The target is a DUF432 domain-containing protein from Bacteroidia.

Target sequence: MTQKSIFGRHQILPGEHDFFYAGNFYLGAKREKDGWLLLQTDNADYTENATPDFSGADFFQSGKSNKLFIAPSLPEKPLVFKGTRLHVSPGQRLNFFLKIPLTIQVYFSRKQPENLLKEFPVQRLSDTWFGDTFSGEPAFALGTEFFPSLNEVKSSDFEAICPISIFNDAPGVLQVERLIIRVENLALYLCNGKIIASQVAIEYKGKDVISSASYHFSKNIHGEKSELLVKPRNGVSKNLLKINFHFIKNLYKTEE

Starting minibinder sequence: MSSYFDPEWVRGLSKEDLEAYLKALLKELKKLIKDKDDEDVREDIKEVERDIRAIKNELKKRR

Backbone model:
Amino acid sequence: MTQKSIFGRHQILPGEHDFFYAGNFYLGAKREKDGWLLLQTDNADYTENATPDFSGADFFQSGKSNKLFIAPSLPEKPLVFKGTRLHVSPGQRLNFFLKIPLTIQVYFSRKQPENLLKEFPVQRLSDTWFGDTFSGEPAFALGTEFFPSLNEVKSSDFEAICPISIFNDAPGVLQVERLIIRVENLALYLCNGKIIASQVAIEYKGKDVISSASYHFSKNIHGEKSELLVKPRNGVSKNLLKINFHFIKNLYKTEE
Amino acid sequence: MSSYFDPEWVRGLSKEDLEAYLKALLKELKKLIKDKDDEDVREDIKEVERDIRAIKNELKKRR
Repeated sequence: MTQKSIFGRHQILPGEHDFFYAGNFYLGAKREKDGWLLLQTDNADYTENATPDFSGADFFQSGKSNKLFIAPSLPEKPLVFKGTRLHVSPGQRLNFFLKIPLTIQVYFSRKQPENLLKEFPVQRLSDTWFGDTFSGEPAFALGTEFFPSLNEVKSSDFEAICPISIFNDAPGVLQVERLIIRVENLALYLCNGKIIASQVAIEYKGKDVISSASYHFSKNIHGEKSELLVKPRNGVSKNLLKINFHFIKNLYKTEE
Repeated sequence: MSSYFDPEWVRGLSKEDLEAYLKALLKELKKLIKDKDDEDVREDIKEVERDIRAIKNELKKRR
């Protein structure tokens, strides 16, 4: 567990700094007079240093607030799961679980699109392509790992569990070859200390019929006492998100 | 204004999903109210209340 929880509201006074554990790295933040210095490091010695070196940090101009809000998010692109080991008999439903690495979002003041300073992917996923040349789309490769039950998923605080349900309403056996996960449609819930995404429910009706996908809260998976951590990106107003995210994305892109 | 649910998207949700979001938002509101002395938290409360109203109104339309 972390020495200091990364998600939520944090106050850092001008000239002061803090470090947050983010699984595979530490996130450093230093409050400046008119902005923030943000630093990613895998060197744990930085967290014990009273005067750590922020010379390599990115600077982000901001308002007068001394607060950061740090939130989980999902990867920017859809994910492709290779399910070639999974077969679904006619009339049967297969349920399984995937792990999705989170992206850490750092906001000044409040979690608002215009306040987003930077995103830090917890794990770099490989680029891939889903579909044919003309109608396909870029995606991230999620690999082949799956779990048959929720209890078997050993997820960290920096991973989301994604429940998948596939019903085969076709007359033949379905081999789950490549499955695209539309993360922009997923909410994230905090469920008894675990981060669990919306259940993805797929109805397969055959090779020549478009399969349908839906995204659900499930009482049996999420529980009645779950908390909403993240709204689905497709469920939030897109006009203000586009404007603010475009500016920050361009800055983020140049730093990769 | 920019972090609340899109009204058109809300109209497309199932009754079960509307009820699940409402329950989760009410729980979030209960947590936020404990820290209402904080100015930023008061703004977050207003946004959550807006989302709750939008979902309740949609559920009413379907009864």

All structures here are computer models, and every effect on binding is predicted from them rather than measured.

## Round 1: Phe5 and Asp44

Mutating the binder's Phe5 to Pro and Asp44 to Asn leaves it a far weaker binder in prediction. Originally, loop residue Phe5 rests against target Lys231, and Asp44 in helix 3 forms salt bridges with target Arg9 and Arg110. The variant cannot be placed reliably, so the loss of the ring and the charge is only a plausible cause. The starting design stays.

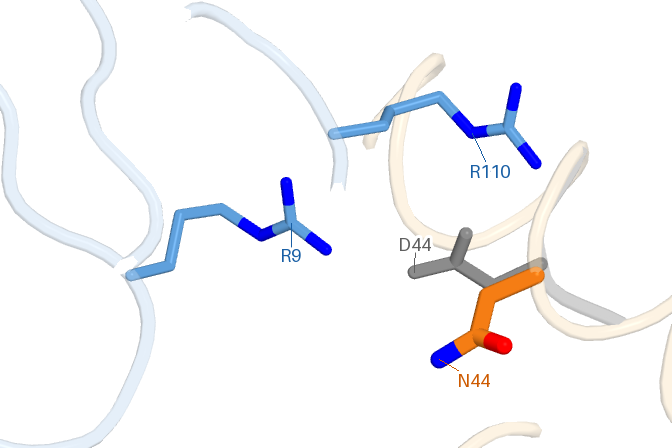
Asp44 (gray) to Asn (orange), overlaid on the earlier pose, with target Arg9 and Arg110 (blue). Here and below, any dashes link polar atoms that lie close in one sampled model; the text follows the consensus of the predictions, so the two can differ.

## Round 2: Lys31 and Asp40

Next come Lys31 to Arg and Asp40 to Glu. Predicted call: binding is about the same. In helix 2, Arg31 keeps the salt bridge to target Glu227. In helix 3, Glu40 still pairs with target Lys67 and adds a hydrogen bond to target Ser65. Both mutations preserve charge, which may explain the tolerance, but neither is kept.

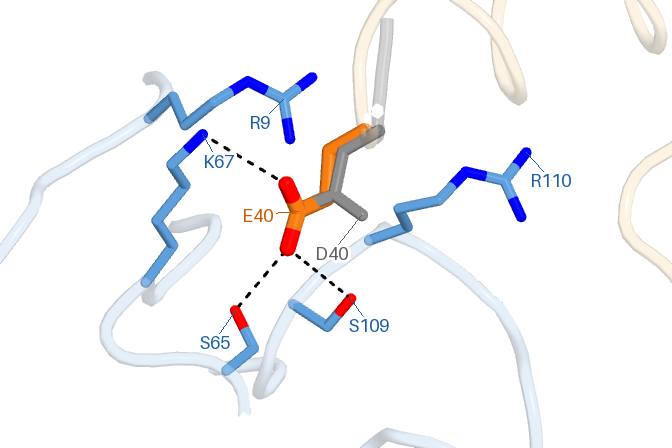
Asp40 to Glu, with target Ser65, Lys67, Ser109 and Arg110.

## Round 3: Trp9 and Glu16

Summary for Trp9 to Tyr and Glu16 to Lys: a predicted improvement. In helix 1, Trp9 covers target Pro232, Asn234 and Gly235, while the smaller tyrosine keeps only Gly235. Position 16 in helix 2 has no stable contact either way, so the contacts do not explain the gain. Both mutations join the best design so far.

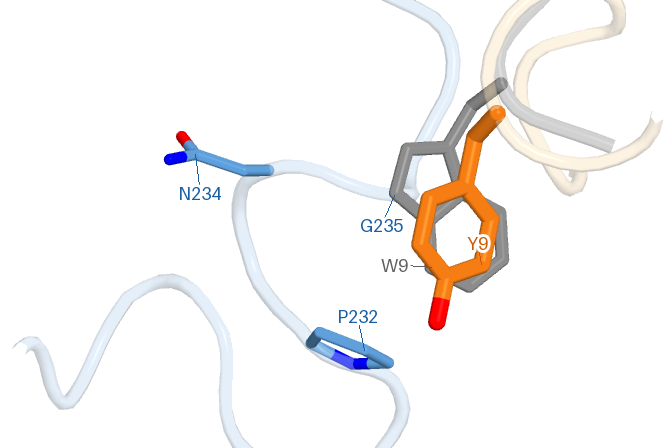
Trp9 to Tyr, with target Pro232, Asn234 and Gly235.

## Round 4: Ser2 and Glu43

Ser2 to Gly with Glu43 to Lys leaves a binder predicted to be about equally good. Loop position 2 only grazes the target before and after. Position 43 in helix 3 lies against target Arg110 with either charge, suggesting that charge matters little to this contact. Neither mutation is kept.

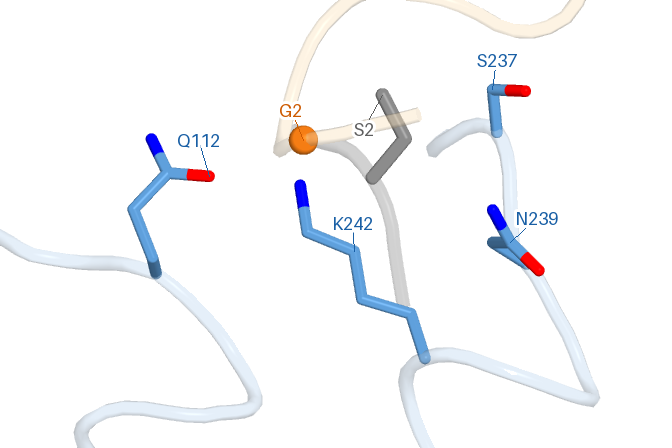
Ser2 to Gly, with target Gln112 and Ser237.

## Round 5: Phe5 and Ala24

This round tries Phe5 to Leu and Ala24 to Phe. Predicted call: greatly reduced binding. Leu5 still meets target Lys231. In helix 2, Ala24 only brushes target Leu228, whereas Phe24 presses on it and on target Tyr189, Phe217, Ser226 and Glu227. Binder Asp6 loses its backbone hydrogen bond to target Gly235, so the added bulk may disturb the fit elsewhere. Both mutations are dropped.

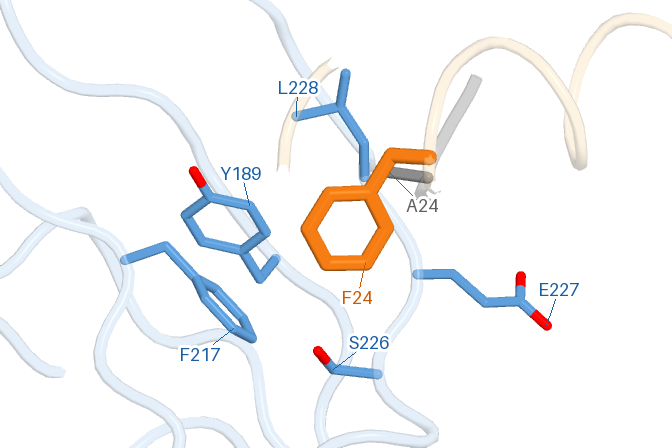
Ala24 to Phe, with target Tyr189, Phe217 and Leu228.

## Round 6: Phe5 and Glu43

Summary for Phe5 to Leu and Glu43 to Asp: a large predicted setback. The contacts with target Lys231 and Arg110 persist and offer no explanation. Leu5 appears in two discarded variants, hinting that the ring matters, though it is never changed alone.

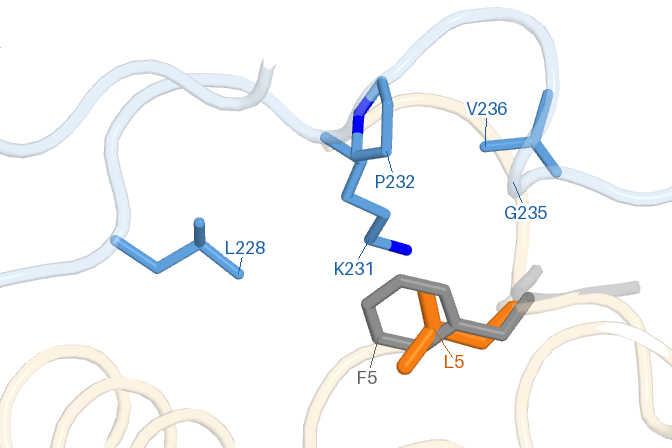
Phe5 to Leu, with target Leu228, Lys231 and Pro232.

## Round 7: Asp17 and Lys31

Asp17 to His with Lys31 to Asp leaves predicted binding far weaker. Asp17 in helix 2 hydrogen-bonds to target His216 and the backbone of target Phe217, while Lys31 pairs with target Glu227. An aspartate could repel that glutamate, but the variant has no dependable pose to show it. The pair is rejected.

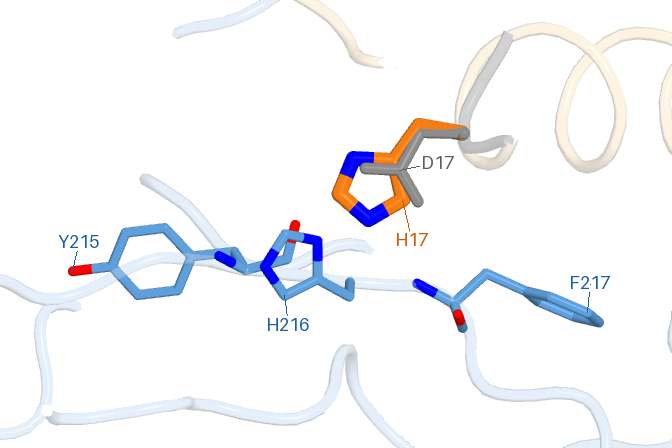
Asp17 to His, overlaid on the earlier pose, with target His216 and Phe217.

## Round 8: Asp40 and Glu47

For Asp40 to Glu with Glu47 to Arg, the predicted call is reduced binding. Glu40 retains the bridge to target Lys67. Position 47 in helix 3 gives up a salt bridge to target Arg110 and a hydrogen bond to target Gln112, and now puts positive charge near target Lys231. Since Glu40 is tolerated in round 2, Arg47 is the likelier cause. Neither is kept.

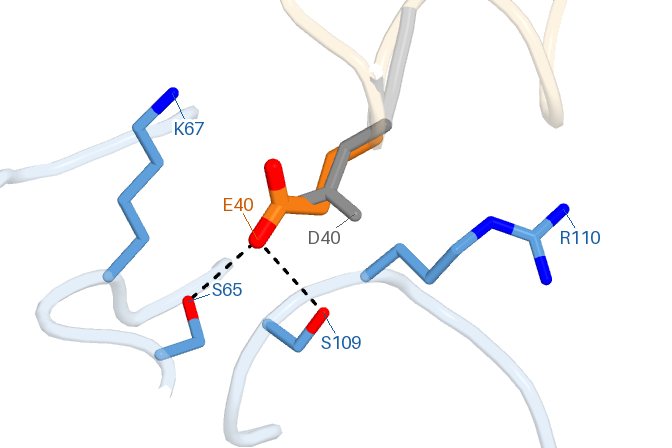
Asp40 to Glu, with target Ser65, Lys67, Ser109 and Arg110.

## Round 9: Asp17 and Asp44

Summary for Asp17 to Ser and Asp44 to Gln: a major predicted setback. Serine may be too short to reach target His216, and neutral glutamine cannot replace the salt bridges to target Arg9 and Arg110. The variant's placement is too uncertain to check, and it is set aside.

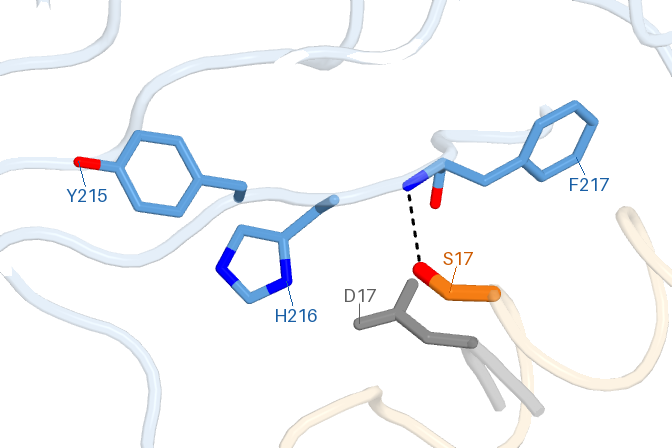
Asp17 to Ser, with target Tyr215, His216 and Phe217.

## Round 10: Ala24 and Asp40

Ala24 to Phe with Asp40 to Ser gives a much weaker modelled binder. Phe24 leans more fully on target Leu228, but Ser40 loses the salt bridge to target Lys67 and the hydrogen bonds to target Ser109 and Arg110. The binder also shifts position. Bulk, lost charge or both could be responsible, and the pair is dropped.

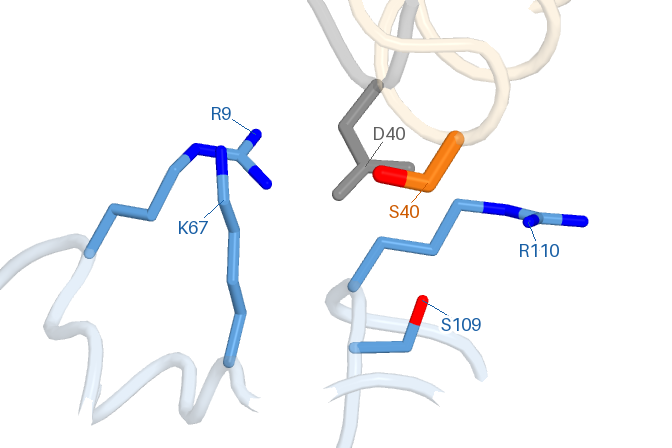
Asp40 to Ser, with target Lys67, Ser109 and Arg110.

## Round 11: Asp17 and Asp51

Next are Asp17 to Ser and Asp51 to Gly. Predicted call: sharply reduced binding. These remove the acids that engage target His216 and Lys231, and glycine may also loosen helix 3. No trustworthy pose emerges to support either idea, and the best design so far stands.

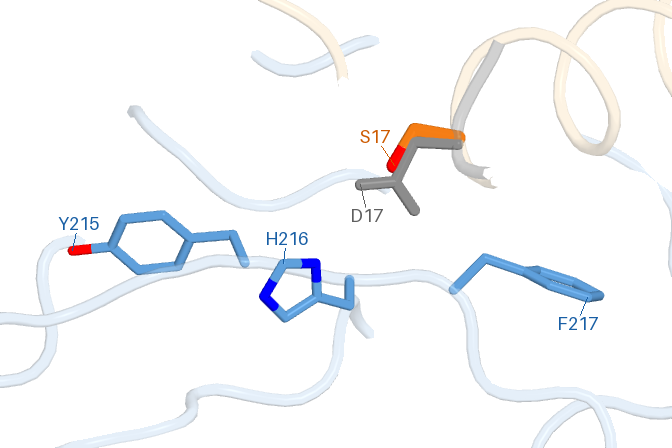
Asp17 to Ser, overlaid on the earlier pose, with target His216 and Phe217.

## Round 12: Ala20 and Asp40

Summary for Ala20 to Leu and Asp40 to Lys: a large computed setback. Ala20 in helix 2 sits against target Phe217, where leucine may not fit, and Lys40 would face the like charges of target Lys67 and Arg110. Both are inferences, as the binder cannot be positioned with confidence. Neither mutation is kept.

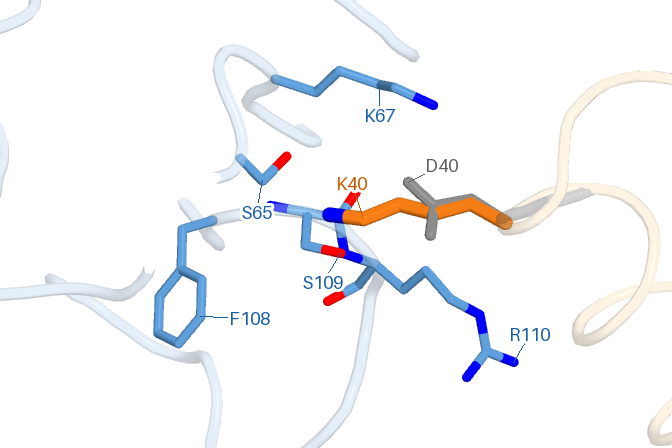
Asp40 to Lys, overlaid on the earlier pose, with target Lys67 and Arg110.

## Round 13: Asp17 and Glu47

Asp17 to Tyr with Glu47 to Trp leaves expected binding far weaker. Tyr17 trades hydrogen bonds to target His216 and Phe217 for ones to target Tyr189 and Ser198. Trp47 merely skims target Gln112, and binder positions 44 and 47 both lose their bridges to target Arg110. A new bridge there from binder Asp40 apparently cannot compensate. The variant is discarded.

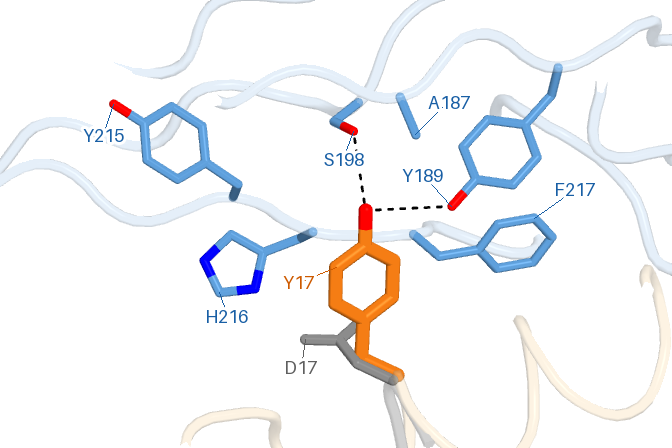
Asp17 to Tyr, with target Tyr189, Ser198, His216 and Phe217.

## Round 14: Asp40 and Glu47

For Asp40 to Asn with Glu47 to Ala, the predicted call is greatly reduced binding. Asn40 hydrogen-bonds to the backbone of target Ser109 but loses the bridge to target Lys67, and Ala47 makes no lasting contact. This basic patch seems to need charge beyond simple polarity. Both mutations are dropped.

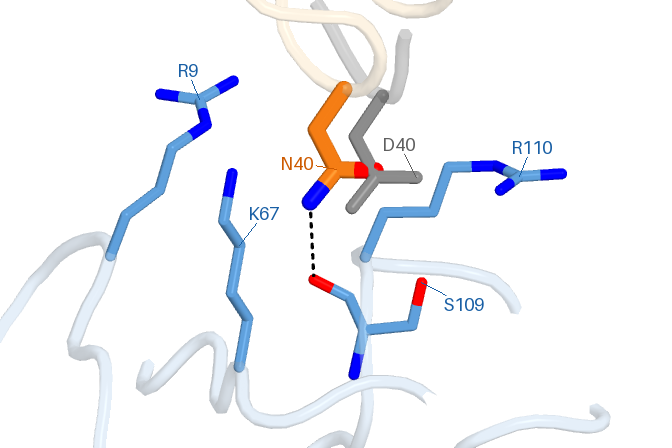
Asp40 to Asn, with target Lys67, Ser109 and Arg110.

## Round 15: Asp6 and Val41

Summary for Asp6 to Gln and Val41 to Tyr: a predicted setback. Loop residue Gln6 keeps the backbone bond to target Gly235 and adds contacts with target Val236 and Ser237. Tyr41 in helix 3 rests on target Arg9, which valine hardly reaches. Binder Asp40 loses its backbone hydrogen bond to target Arg110, perhaps offsetting these additions. Neither is kept.

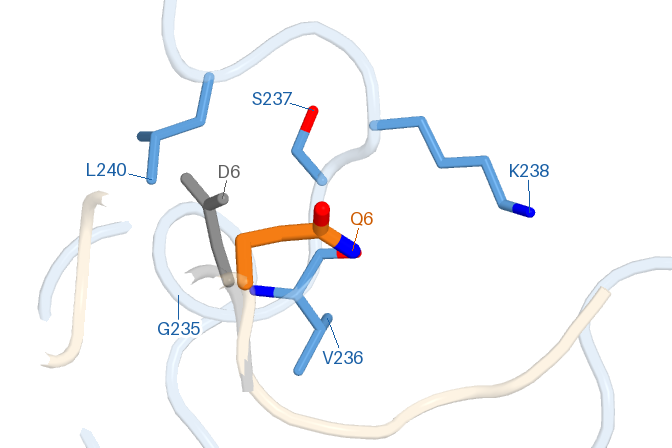
Asp6 to Gln, with target Gly235, Val236 and Ser237.

## Round 16: Ser3 and Tyr4

Ser3 to Glu with Tyr4 to Arg leaves a binder predicted to be stronger. These loop positions keep their backbone hydrogen bonds to target Lys231 and Ser237. Glu3 adds packing against target Val236, and binder Lys27 gains a hydrogen bond to the backbone of target Ser226. Either addition may help, though the two mutations' effects cannot be separated. Both are carried forward.

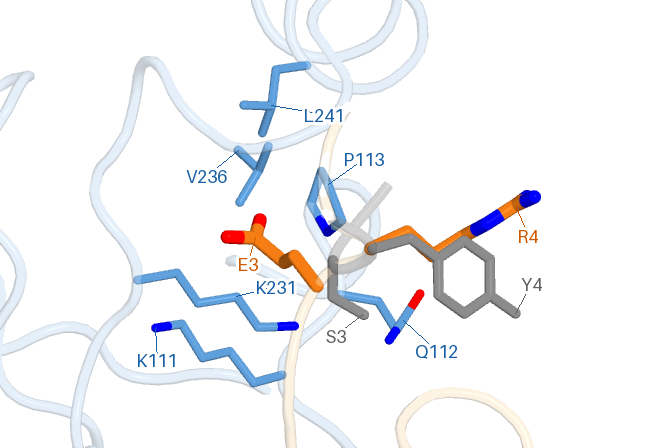
Ser3 to Glu and Tyr4 to Arg, with target Gln112, Lys231 and Val236.

## Round 17: Tyr21 and Glu43

This round tries Tyr21 to Phe and Glu43 to Lys. Predicted call: much reduced binding. In helix 2, Phe21 extends its contacts from target Leu228 to target Ala187 and Tyr189, while Lys43 stays against target Arg110. The binder shifts, and its Arg4 and Asp6 lose their backbone bonds. Lys43 is tolerated in round 4, so suspicion falls on the missing hydroxyl. The pair is rejected.

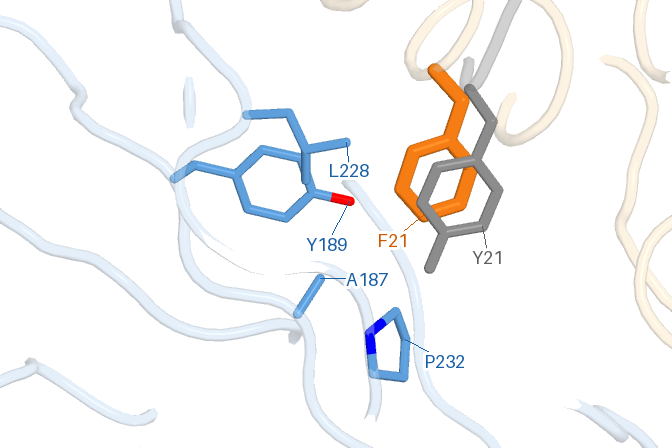
Tyr21 to Phe, with target Ala187, Tyr189 and Leu228.

## Round 18: Ala24 and Ala54

Summary for Ala24 to Phe and Ala54 to Val: a large predicted setback. Position 54 in helix 3 has no stable contact in either form. Phe24 spreads beyond target Leu228 onto target Tyr189, Phe217 and Glu227, while binder Arg4 and Asp6 lose their backbone bonds and binder Lys23 its bridge to target Glu224. Every Phe24 variant fares badly, which suggests crowding. Neither mutation is kept.

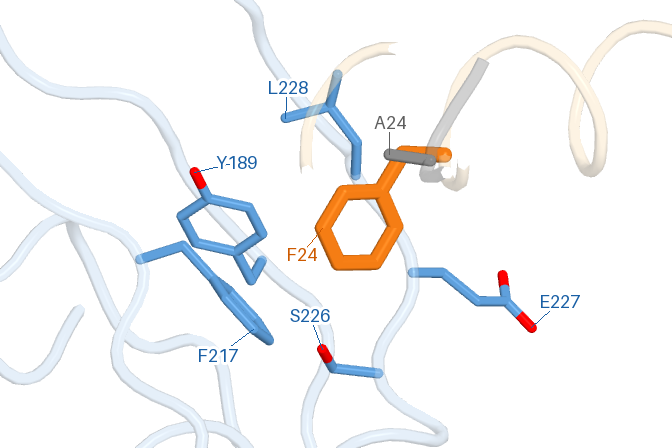
Ala24 to Phe, with target Tyr189, Phe217, Glu227 and Leu228.

## The final design

The best design overall carries Ser3 to Glu, Tyr4 to Arg, Trp9 to Tyr and Glu16 to Lys, and is predicted to bind far better than the start.

Final sequence: MSERFDPEYVRGLSKKDLEAYLKALLKELKKLIKDKDDEDVREDIKEVERDIRAIKNELKKRR

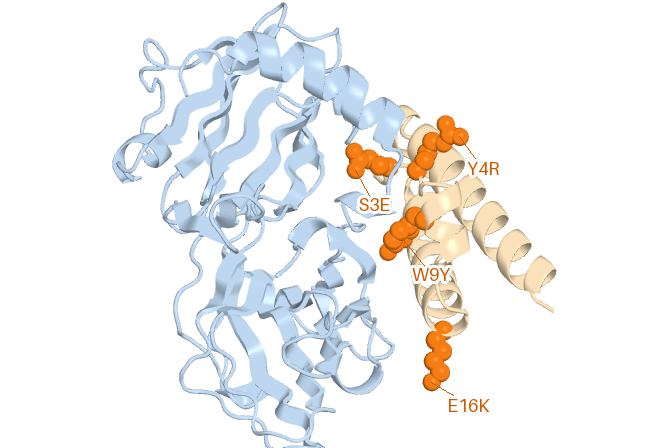
The final complex, with the target pale blue, the binder pale orange and the mutated side chains as orange spheres.

## What this target wants

The predictions favor an acidic face on the binder: Asp38 and Asp or Glu at 40 toward target Lys67, Asp44 and Glu47 toward target Arg110, and Asp51 toward target Lys231. On helix 2 they favor Asp17, Tyr21, small side chains at 20 and 24, and positive ones at 23, 27 and 31 along target Glu224 to Glu227. Near the binder's N terminus, they favor Glu3, Arg4, Phe5 and Tyr9, with intact backbone bonds to target Lys231, Gly235 and Ser237.

Because the mutations come in pairs, preferences at single positions remain inferences. The predictions argue against stripping charge from the salt-bridging acids, replacing Asp17, or adding bulk at 20 and 24, even when a larger side chain touches more of the target.